Mutating a nanobody against a DUF2188 domain-containing protein

The target is a DUF2188 domain-containing protein from unclassified Planctomycetota.

Target sequence: MAERATYHVVTGEGAGWNVTQENSGQVVGSHRTKTEAILQGRDLARTHEYCLLVVHDRQGGLEKQYTYGRHPRPSPASNSGE

Starting nanobody, numbered sequentially along the chain: EVQLVESGGGLVQPGGSLRLSCAASGRFSSLRTMGWFRQAPGKGRELVASILLGVRGRYYPDSVEGRFTISRDNAKRMVYLQMNSLRAEDTAVYYCAASRSYDVRGEYDYWGQGTQVTVSS

Modelled complex:
């Protein structure tokens, strides 16, 4: 089974925002605005076959989830273009 | 399936401290959020702390901010609630809860049986 990549947009230093990789906690980008963090997160997510971008509010609540790509199947349907 | 077991409740004087523990078993890898709720007699269930399991993030309502601290140890499948400066209004049954969603203030899927905390002279 292919593993889904997941990135989070969470608060960073001061009023800033970070894009972080789930589980590792690696900060892959720091931005002054949430919009900039979301745009980087979308660009990163689109480099993956199957990826989730989770956007949080300043209190850690869920604001939005974006799914990019699709879960690869173990027996791909080659004639259907998948 | 996930099972949650709380421990650490008891009787404490005002101003005192208690540490609650929650042990999770079963499909822990499916969980994204864990938290603590409380319910006093005749009142609704109230979220008092929650934590994201896969990234940094914690939430506290104003009523406990600065007095309660949630923490986690994913390797041991444990979540803790440190309660300091306890007051009579903190008296309640405390429940550990877990969710498969990333919404720390959303609905929770799994619940423990509860542990009684009583703050009294």
């Amino acid at each position: 089974m292919a593993e889904r990549a997941t990135y989070h947009v969470v608060t960073g230093e001061g009023a800033g925002w970070n894009v972080t990789q789930e589980n590792s906690g690696q900060v892959v980008g720091s931005h002054r605005t949430k919009t900039e963090a979301i745009l980087q997160g979308r660009d990163l997510a689109r480099t993956h076959e199957y990826c989730l971008l989770v956007v949080h509010d300043r209190q850690g609540g869920l604001e939005k989830q974006y799914t990019y790509g699709r879960h690869p199947r173990p027996s791909p349907a080659s004639n259907s273009g998948e | 399936e996930v099972q949650l077991v709380e421990s650490g409740g008891g009787l404490v004087q005002p101003g005192g401290s208690l540490r609650l523990s929650c042990a999770a078993s079963g499909r822990f890898s499916s969980l994204r959020t864990m938290g603590w709720f409380r319910q006093a007699p005749g009142k609704g269930r109230e979220l008092v702390a929650s934590i994201l399991l896969g990234v940094r993030g914690r939430y506290y309502p104003d009523s406990v901010e600065g007095r309660f601290t949630i923490s986690r140890d994913n390797a041991k499948r444990m979540v803790y609630l440190q309660m300091n400066s306890l007051r009579a209004e903190d008296t309640a049954v405390y429940y550990c809860a877990a969710s498969r969603s990333y919404d720390v203030r959303g609905e929770y899927d799994y619940w423990g049986q509860g542990t009684q905390v009583t703050v009294s002279s």

All structures and changes in binding described here are predicted, not measured.

The first trial gives the binder tyrosine in place of Phe28 (CDR1), arginine in place of Gly54 (CDR2) and phenylalanine in place of Tyr108 (CDR3). It is inferior by the score, so the starting design remains the current lead. Of the three original residues, only Gly54 touches the target steadily, through a backbone hydrogen bond with Asn23. The variant has no reliable pose to explain the loss.

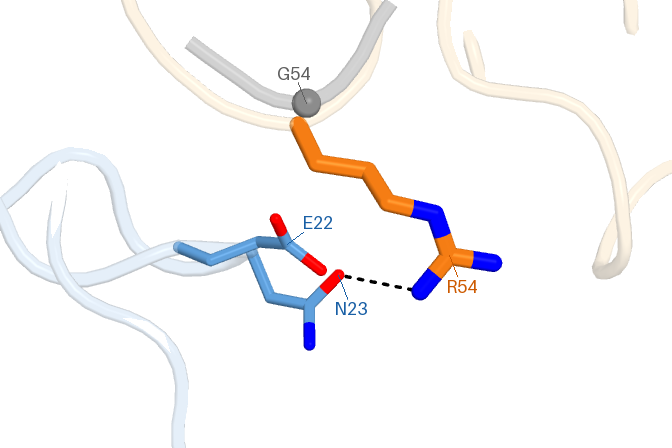
Arginine in place of binder Gly54 near target Glu22 and Asn23, with old side chains gray, new ones orange and target residues blue. Throughout, dashed lines are the polar contacts of just the one model drawn; the text follows the consensus of the predictions, so the two can differ.

Tyrosine in place of Gly54, with arginine in place of Tyr102 in CDR3, is superior by the score and becomes the current lead. Tyr54 lies against target Glu22 and Asn23. Arg102 keeps tyrosine's packing against target His8 and Val54, but turns its hydrogen bond with Glu22 into a salt bridge. Binder Arg32 also pairs with Glu22, and is no longer close to the like-charged target Arg4. Better charge matching plausibly helps, though this trial cannot separate the two mutations.

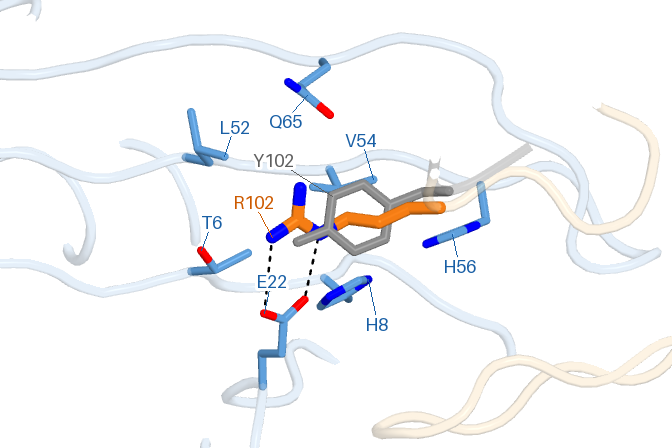
Arginine in place of binder Tyr102, with target His8, Glu22 and Val54 among its neighbors.

Asparagine in place of Tyr54 is superior by the score and is carried forward. The smaller side chain still rests on target Glu22 but gives up Asn23. The contacts do not explain the gain.

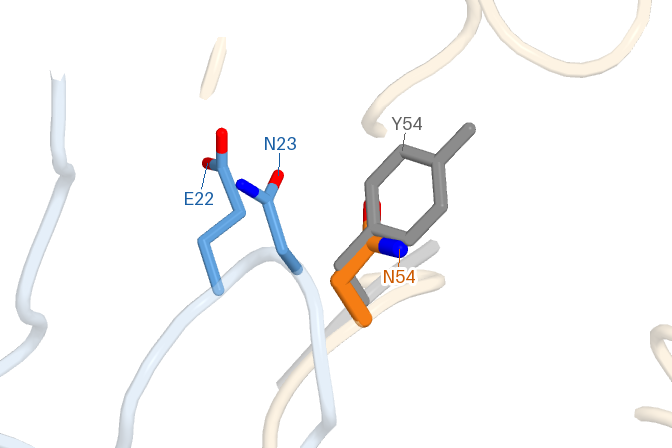
Asparagine in place of binder Tyr54, beside target Glu22 and Asn23.

The next trial combines leucine in place of Arg32, glutamine in place of Leu52 and threonine in place of Asp103. It is far inferior by the score, with no dependable pose. In the current lead, Arg32 pairs with target Glu22, binder Leu52 leans on target His56, and Asp103 touches target Gly61 and Leu62, hydrogen bonding to the latter's backbone. Disturbing any of these could be responsible.

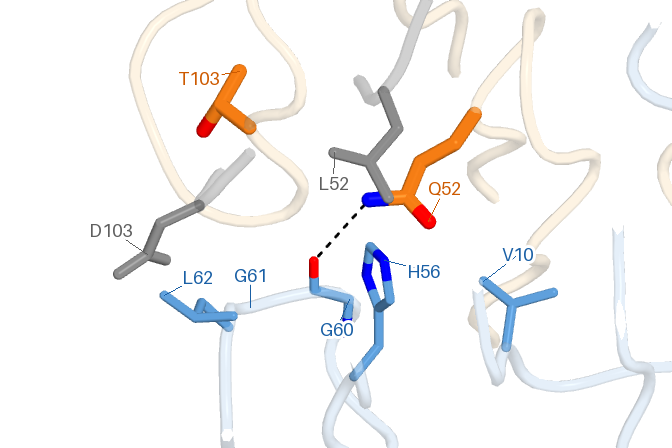
Glutamine in place of binder Leu52 and threonine in place of Asp103, near target His56, Gly61 and Leu62.

With tyrosine in place of Asn54, asparagine in place of Val104 and phenylalanine in place of Tyr108, the design is superior by the score, and all three enter the current lead. Like valine, Asn104 sits against target Gly60, but it adds hydrogen bonds to the backbone of target Gln59 and Gly61. Glycine-rich loops leave their backbone accessible, which may suit a small amide. Tyr54 regains target Asn23 and binder Leu52 now reaches Gly60, while position 108 still makes no lasting contact.

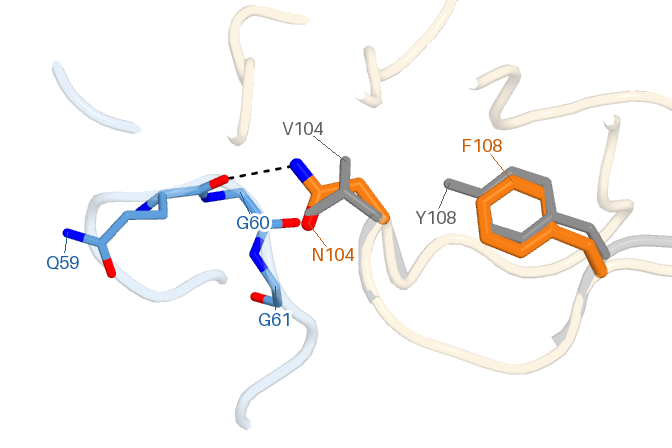
Asparagine in place of binder Val104 and phenylalanine in place of Tyr108, shown with target Gln59, Gly60 and Gly61.

Glutamine in place of Arg32 and alanine in place of Val55 leave the binder far inferior by the score. Glutamine lacks the charge for a salt bridge with target Glu22, and alanine offers less surface to target His8, Val10 and Thr20, which valine covers. Either could matter, but the variant's pose is too uncertain to tell.

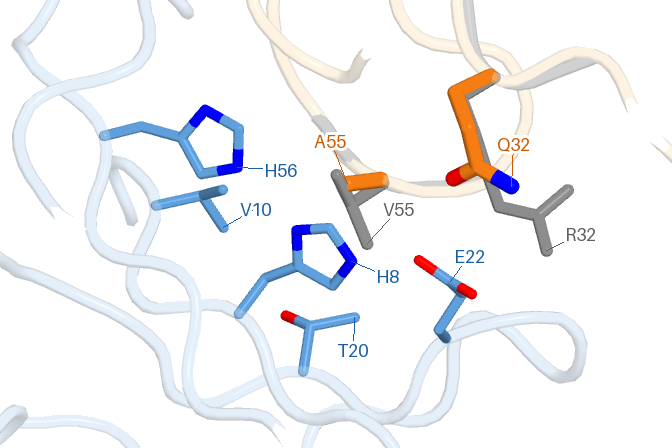
Alanine in place of binder Val55 and glutamine in place of Arg32, laid onto the current lead's pose near target His8, Val10, Thr20 and Glu22.

Three CDR2 mutations follow: histidine in place of Tyr54, tyrosine in place of Val55 and aspartate in place of Arg58. The result is far inferior by the score and cannot be placed with confidence. Arg58 only grazes target Gln59, whereas the other two pack against the target. A large ring might not fit where Val55 sits, though that mutation is not isolated.

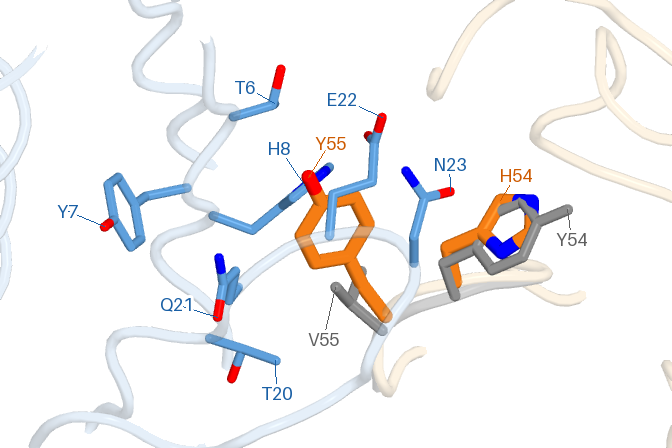
Tyrosine in place of binder Val55 and histidine in place of Tyr54, laid onto the current lead's pose near target His8, Thr20, Glu22 and Asn23.

A variant with lysine in place of Arg27, proline in place of Arg32 and phenylalanine in place of Tyr54 is far inferior by the score. Both CDR1 salt bridges vanish, Arg27's with target Glu82 and Arg32's with target Glu22, even though lysine keeps the charge at 27. Phe54 touches Glu22 but not Asn23, and binder Arg102 now lies near the positive target Arg4. Poorer charge pairing probably contributes.

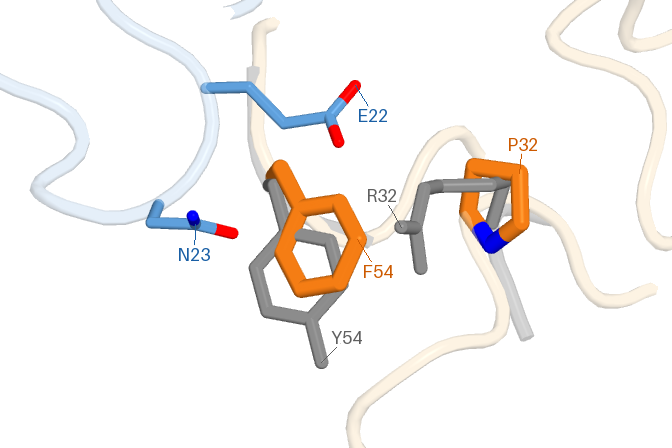
Phenylalanine in place of binder Tyr54 and proline in place of Arg32, beside target Glu22 and Asn23.

Tyrosine in place of Arg102, on its own, is far inferior by the score. The ring packs against target His8, Glu22 and Val54, but offers Glu22 a hydrogen bond instead of a salt bridge. Binder Arg32 again approaches target Arg4. Although binder Arg56 gains a hydrogen bond to the backbone of target Thr11, Asp103 and Asn104 lose theirs to target Leu62 and Gln59, and binder Leu52 leaves Gly60. Arginine thus appears to supply a useful charge and help seat the whole loop.

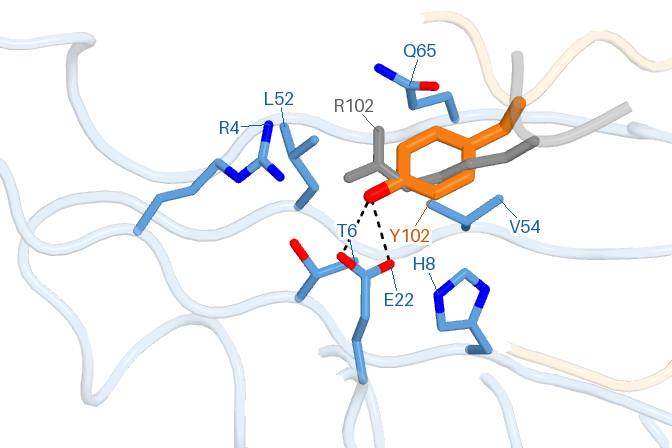
Tyrosine in place of binder Arg102, with target Arg4, His8, Glu22 and Val54 among its neighbors.

By the score, valine in place of Asn104 is far inferior. Contact with target Gly60 survives, but a hydrocarbon side chain cannot hydrogen bond, and the links to the backbone of Gln59 and Gly61 disappear. This single reversion suggests that Asn104 drove the gain when it arrived with Tyr54 and Phe108.

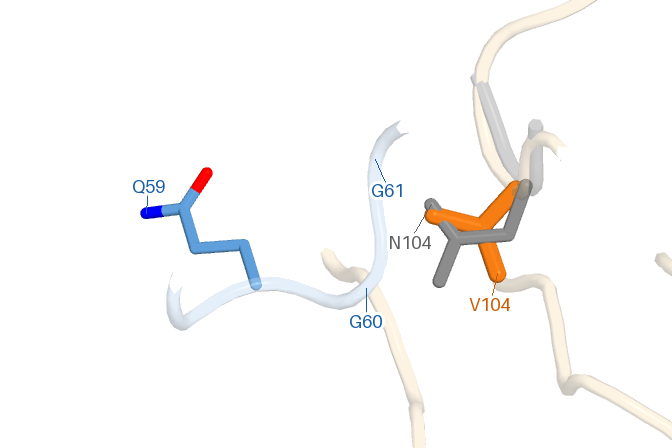
Valine in place of binder Asn104, beside target Gln59, Gly60 and Gly61.

Phenylalanine in place of binder Leu52 is far inferior by the score. The ring keeps target His56 but loses Gly60. Binder Arg102 gains a hydrogen bond to target Thr6, and Asn104 adds contacts with Gly60 and Gly61, yet Val55 leaves target Val10 and Thr20 and binder Tyr59 leaves target Gln59. The extra bulk seems to push CDR2 out of position.

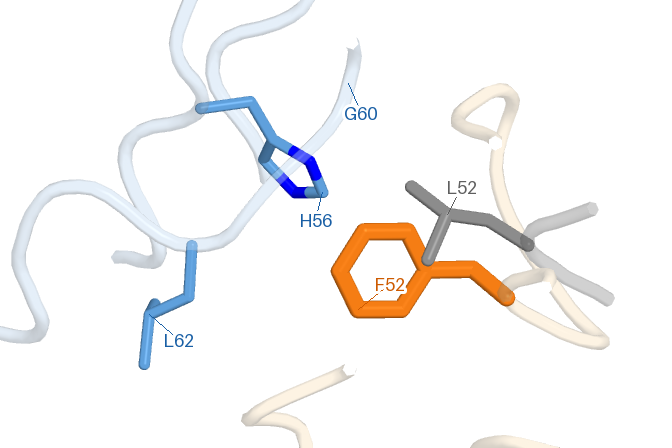
Phenylalanine in place of binder Leu52, near target His56, Gly60 and Leu62.

Tyrosine in place of binder Leu52 is far inferior by the score too, and yields no trustworthy pose. Together, the two aromatic variants suggest that the space beside target His56 and Gly60 suits leucine better than a rigid ring.

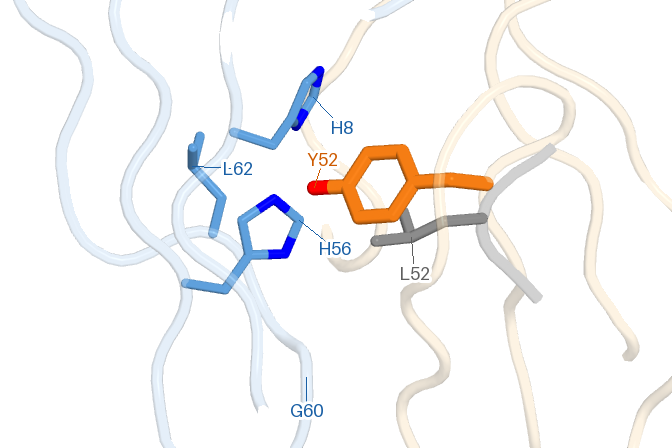
Tyrosine in place of binder Leu52, near target His8, His56, Gly60 and Leu62.

Pairing asparagine in place of Tyr54 with isoleucine in place of Asn104 proves far inferior by the score. Ile104 touches target Gly60 without the two backbone hydrogen bonds, Asn54 drops target Asn23, and binder Leu52 loses Gly60. Since Asn54 helped earlier and Val104 hurt, isoleucine is the likelier cause.

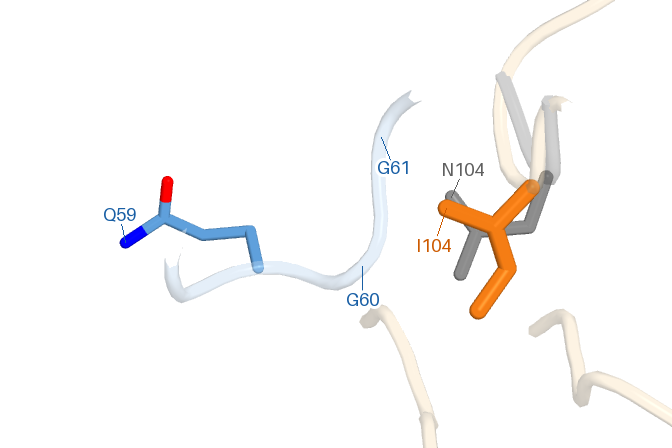
Isoleucine in place of binder Asn104, beside target Gln59, Gly60 and Gly61.

Tyrosine in place of Arg27, together with alanine in place of Tyr59, is inferior by the score. The salt bridge to target Glu82 goes, and alanine only brushes target Gln59, where the ring had rested. The smaller penalty hints that these contacts play supporting roles.

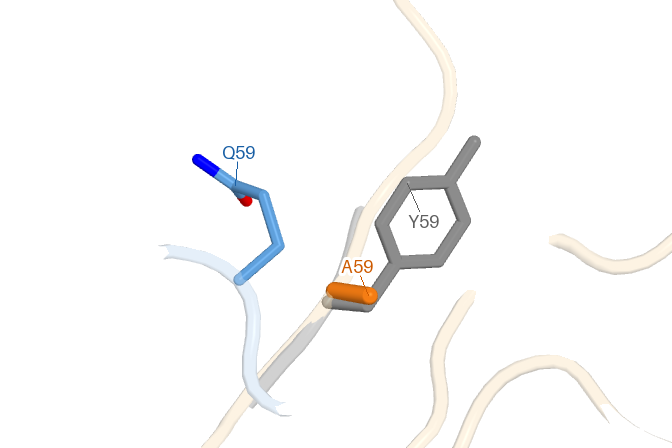
Alanine in place of binder Tyr59, beside target Gln59.

Another trial uses leucine in place of Tyr54, phenylalanine in place of Tyr59 and glycine in place of Asp103. By the score it is far inferior, and its pose is unresolved. The old residues touch target Glu22 and Asn23, Gln59, and Gly61 and Leu62, respectively. Glycine could loosen CDR3, but no single mutation can be blamed.

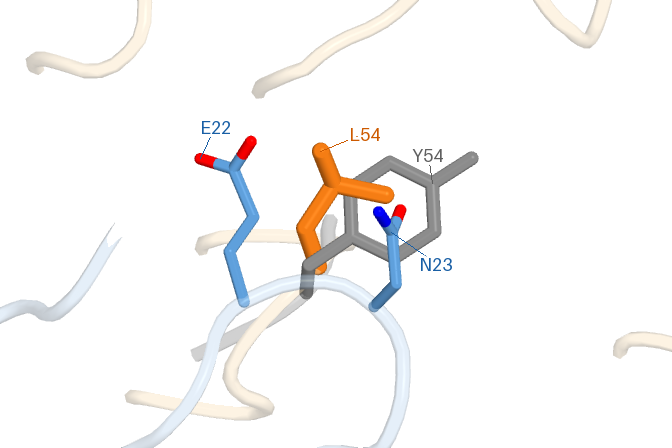
Leucine in place of binder Tyr54, near target Glu22 and Asn23.

Asparagine in place of Tyr54, with phenylalanine in place of both Asp103 and Asn104, is far inferior by the score and has no credible pose. Two bulky nonpolar rings replace the small polar residues that hydrogen bond to the backbone of target Gln59, Gly61 and Leu62, which plausibly spoils the fit.

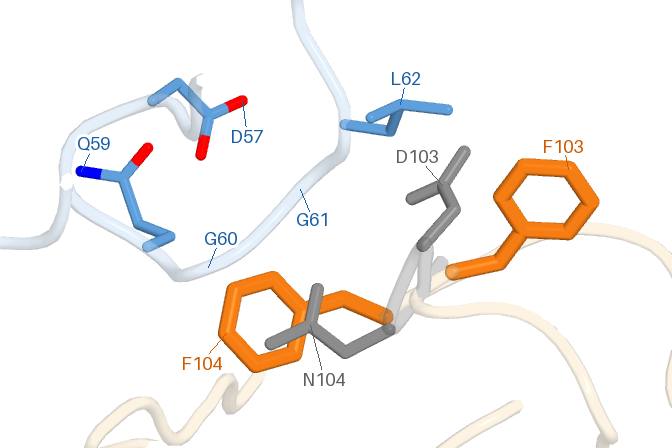
Phenylalanine in place of binder Asp103 and Asn104, laid onto the current lead's pose near target Asp57 and Gln59 through Leu62.

The best design overall comes from the fifth trial and carries Tyr54, Arg102, Asn104 and Phe108. It is far superior to the start by the score, and its predicted interface is confident.

Final sequence: EVQLVESGGGLVQPGGSLRLSCAASGRFSSLRTMGWFRQAPGKGRELVASILLYVRGRYYPDSVEGRFTISRDNAKRMVYLQMNSLRAEDTAVYYCAASRSRDNRGEFDYWGQGTQVTVSS

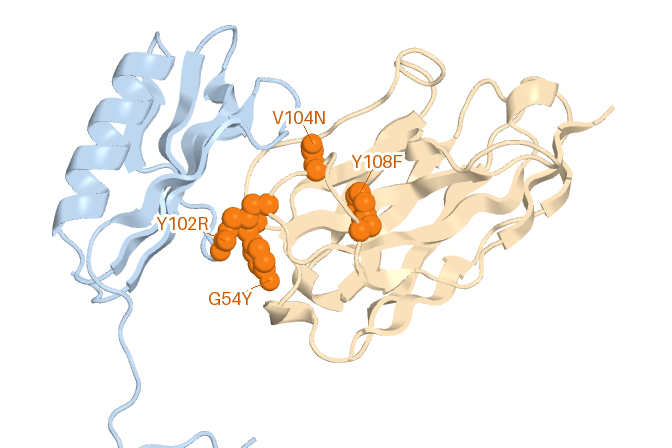
The final complex, with the target pale blue, the binder pale orange and side chains that differ from the start as orange spheres.

The predictions favor positive charge facing this target's acidic residues, most clearly binder Arg102 at Glu22. Arg32 shares that partner, while Arg27 meets target Glu82 and the never-mutated Arg105 meets target Asp57. Along the target loop from Gln59 to Leu62, they favor small polar side chains: Asn104 and, less certainly, Asp103.

In CDR2, they favor compact aliphatic residues, with binder Leu52 against target His56 and Gly60 and, on weaker evidence, Val55 against target His8, Val10 and Thr20. Binder Tyr59 adds packing on target Gln59. Position 54 accepts tyrosine or asparagine beside target Glu22, with asparagine ahead in the one direct comparison, and Phe108 has no demonstrated benefit. The predictions argue against aromatic rings at binder position 52, nonpolar side chains at 104, and giving up the salt bridges to target Glu22.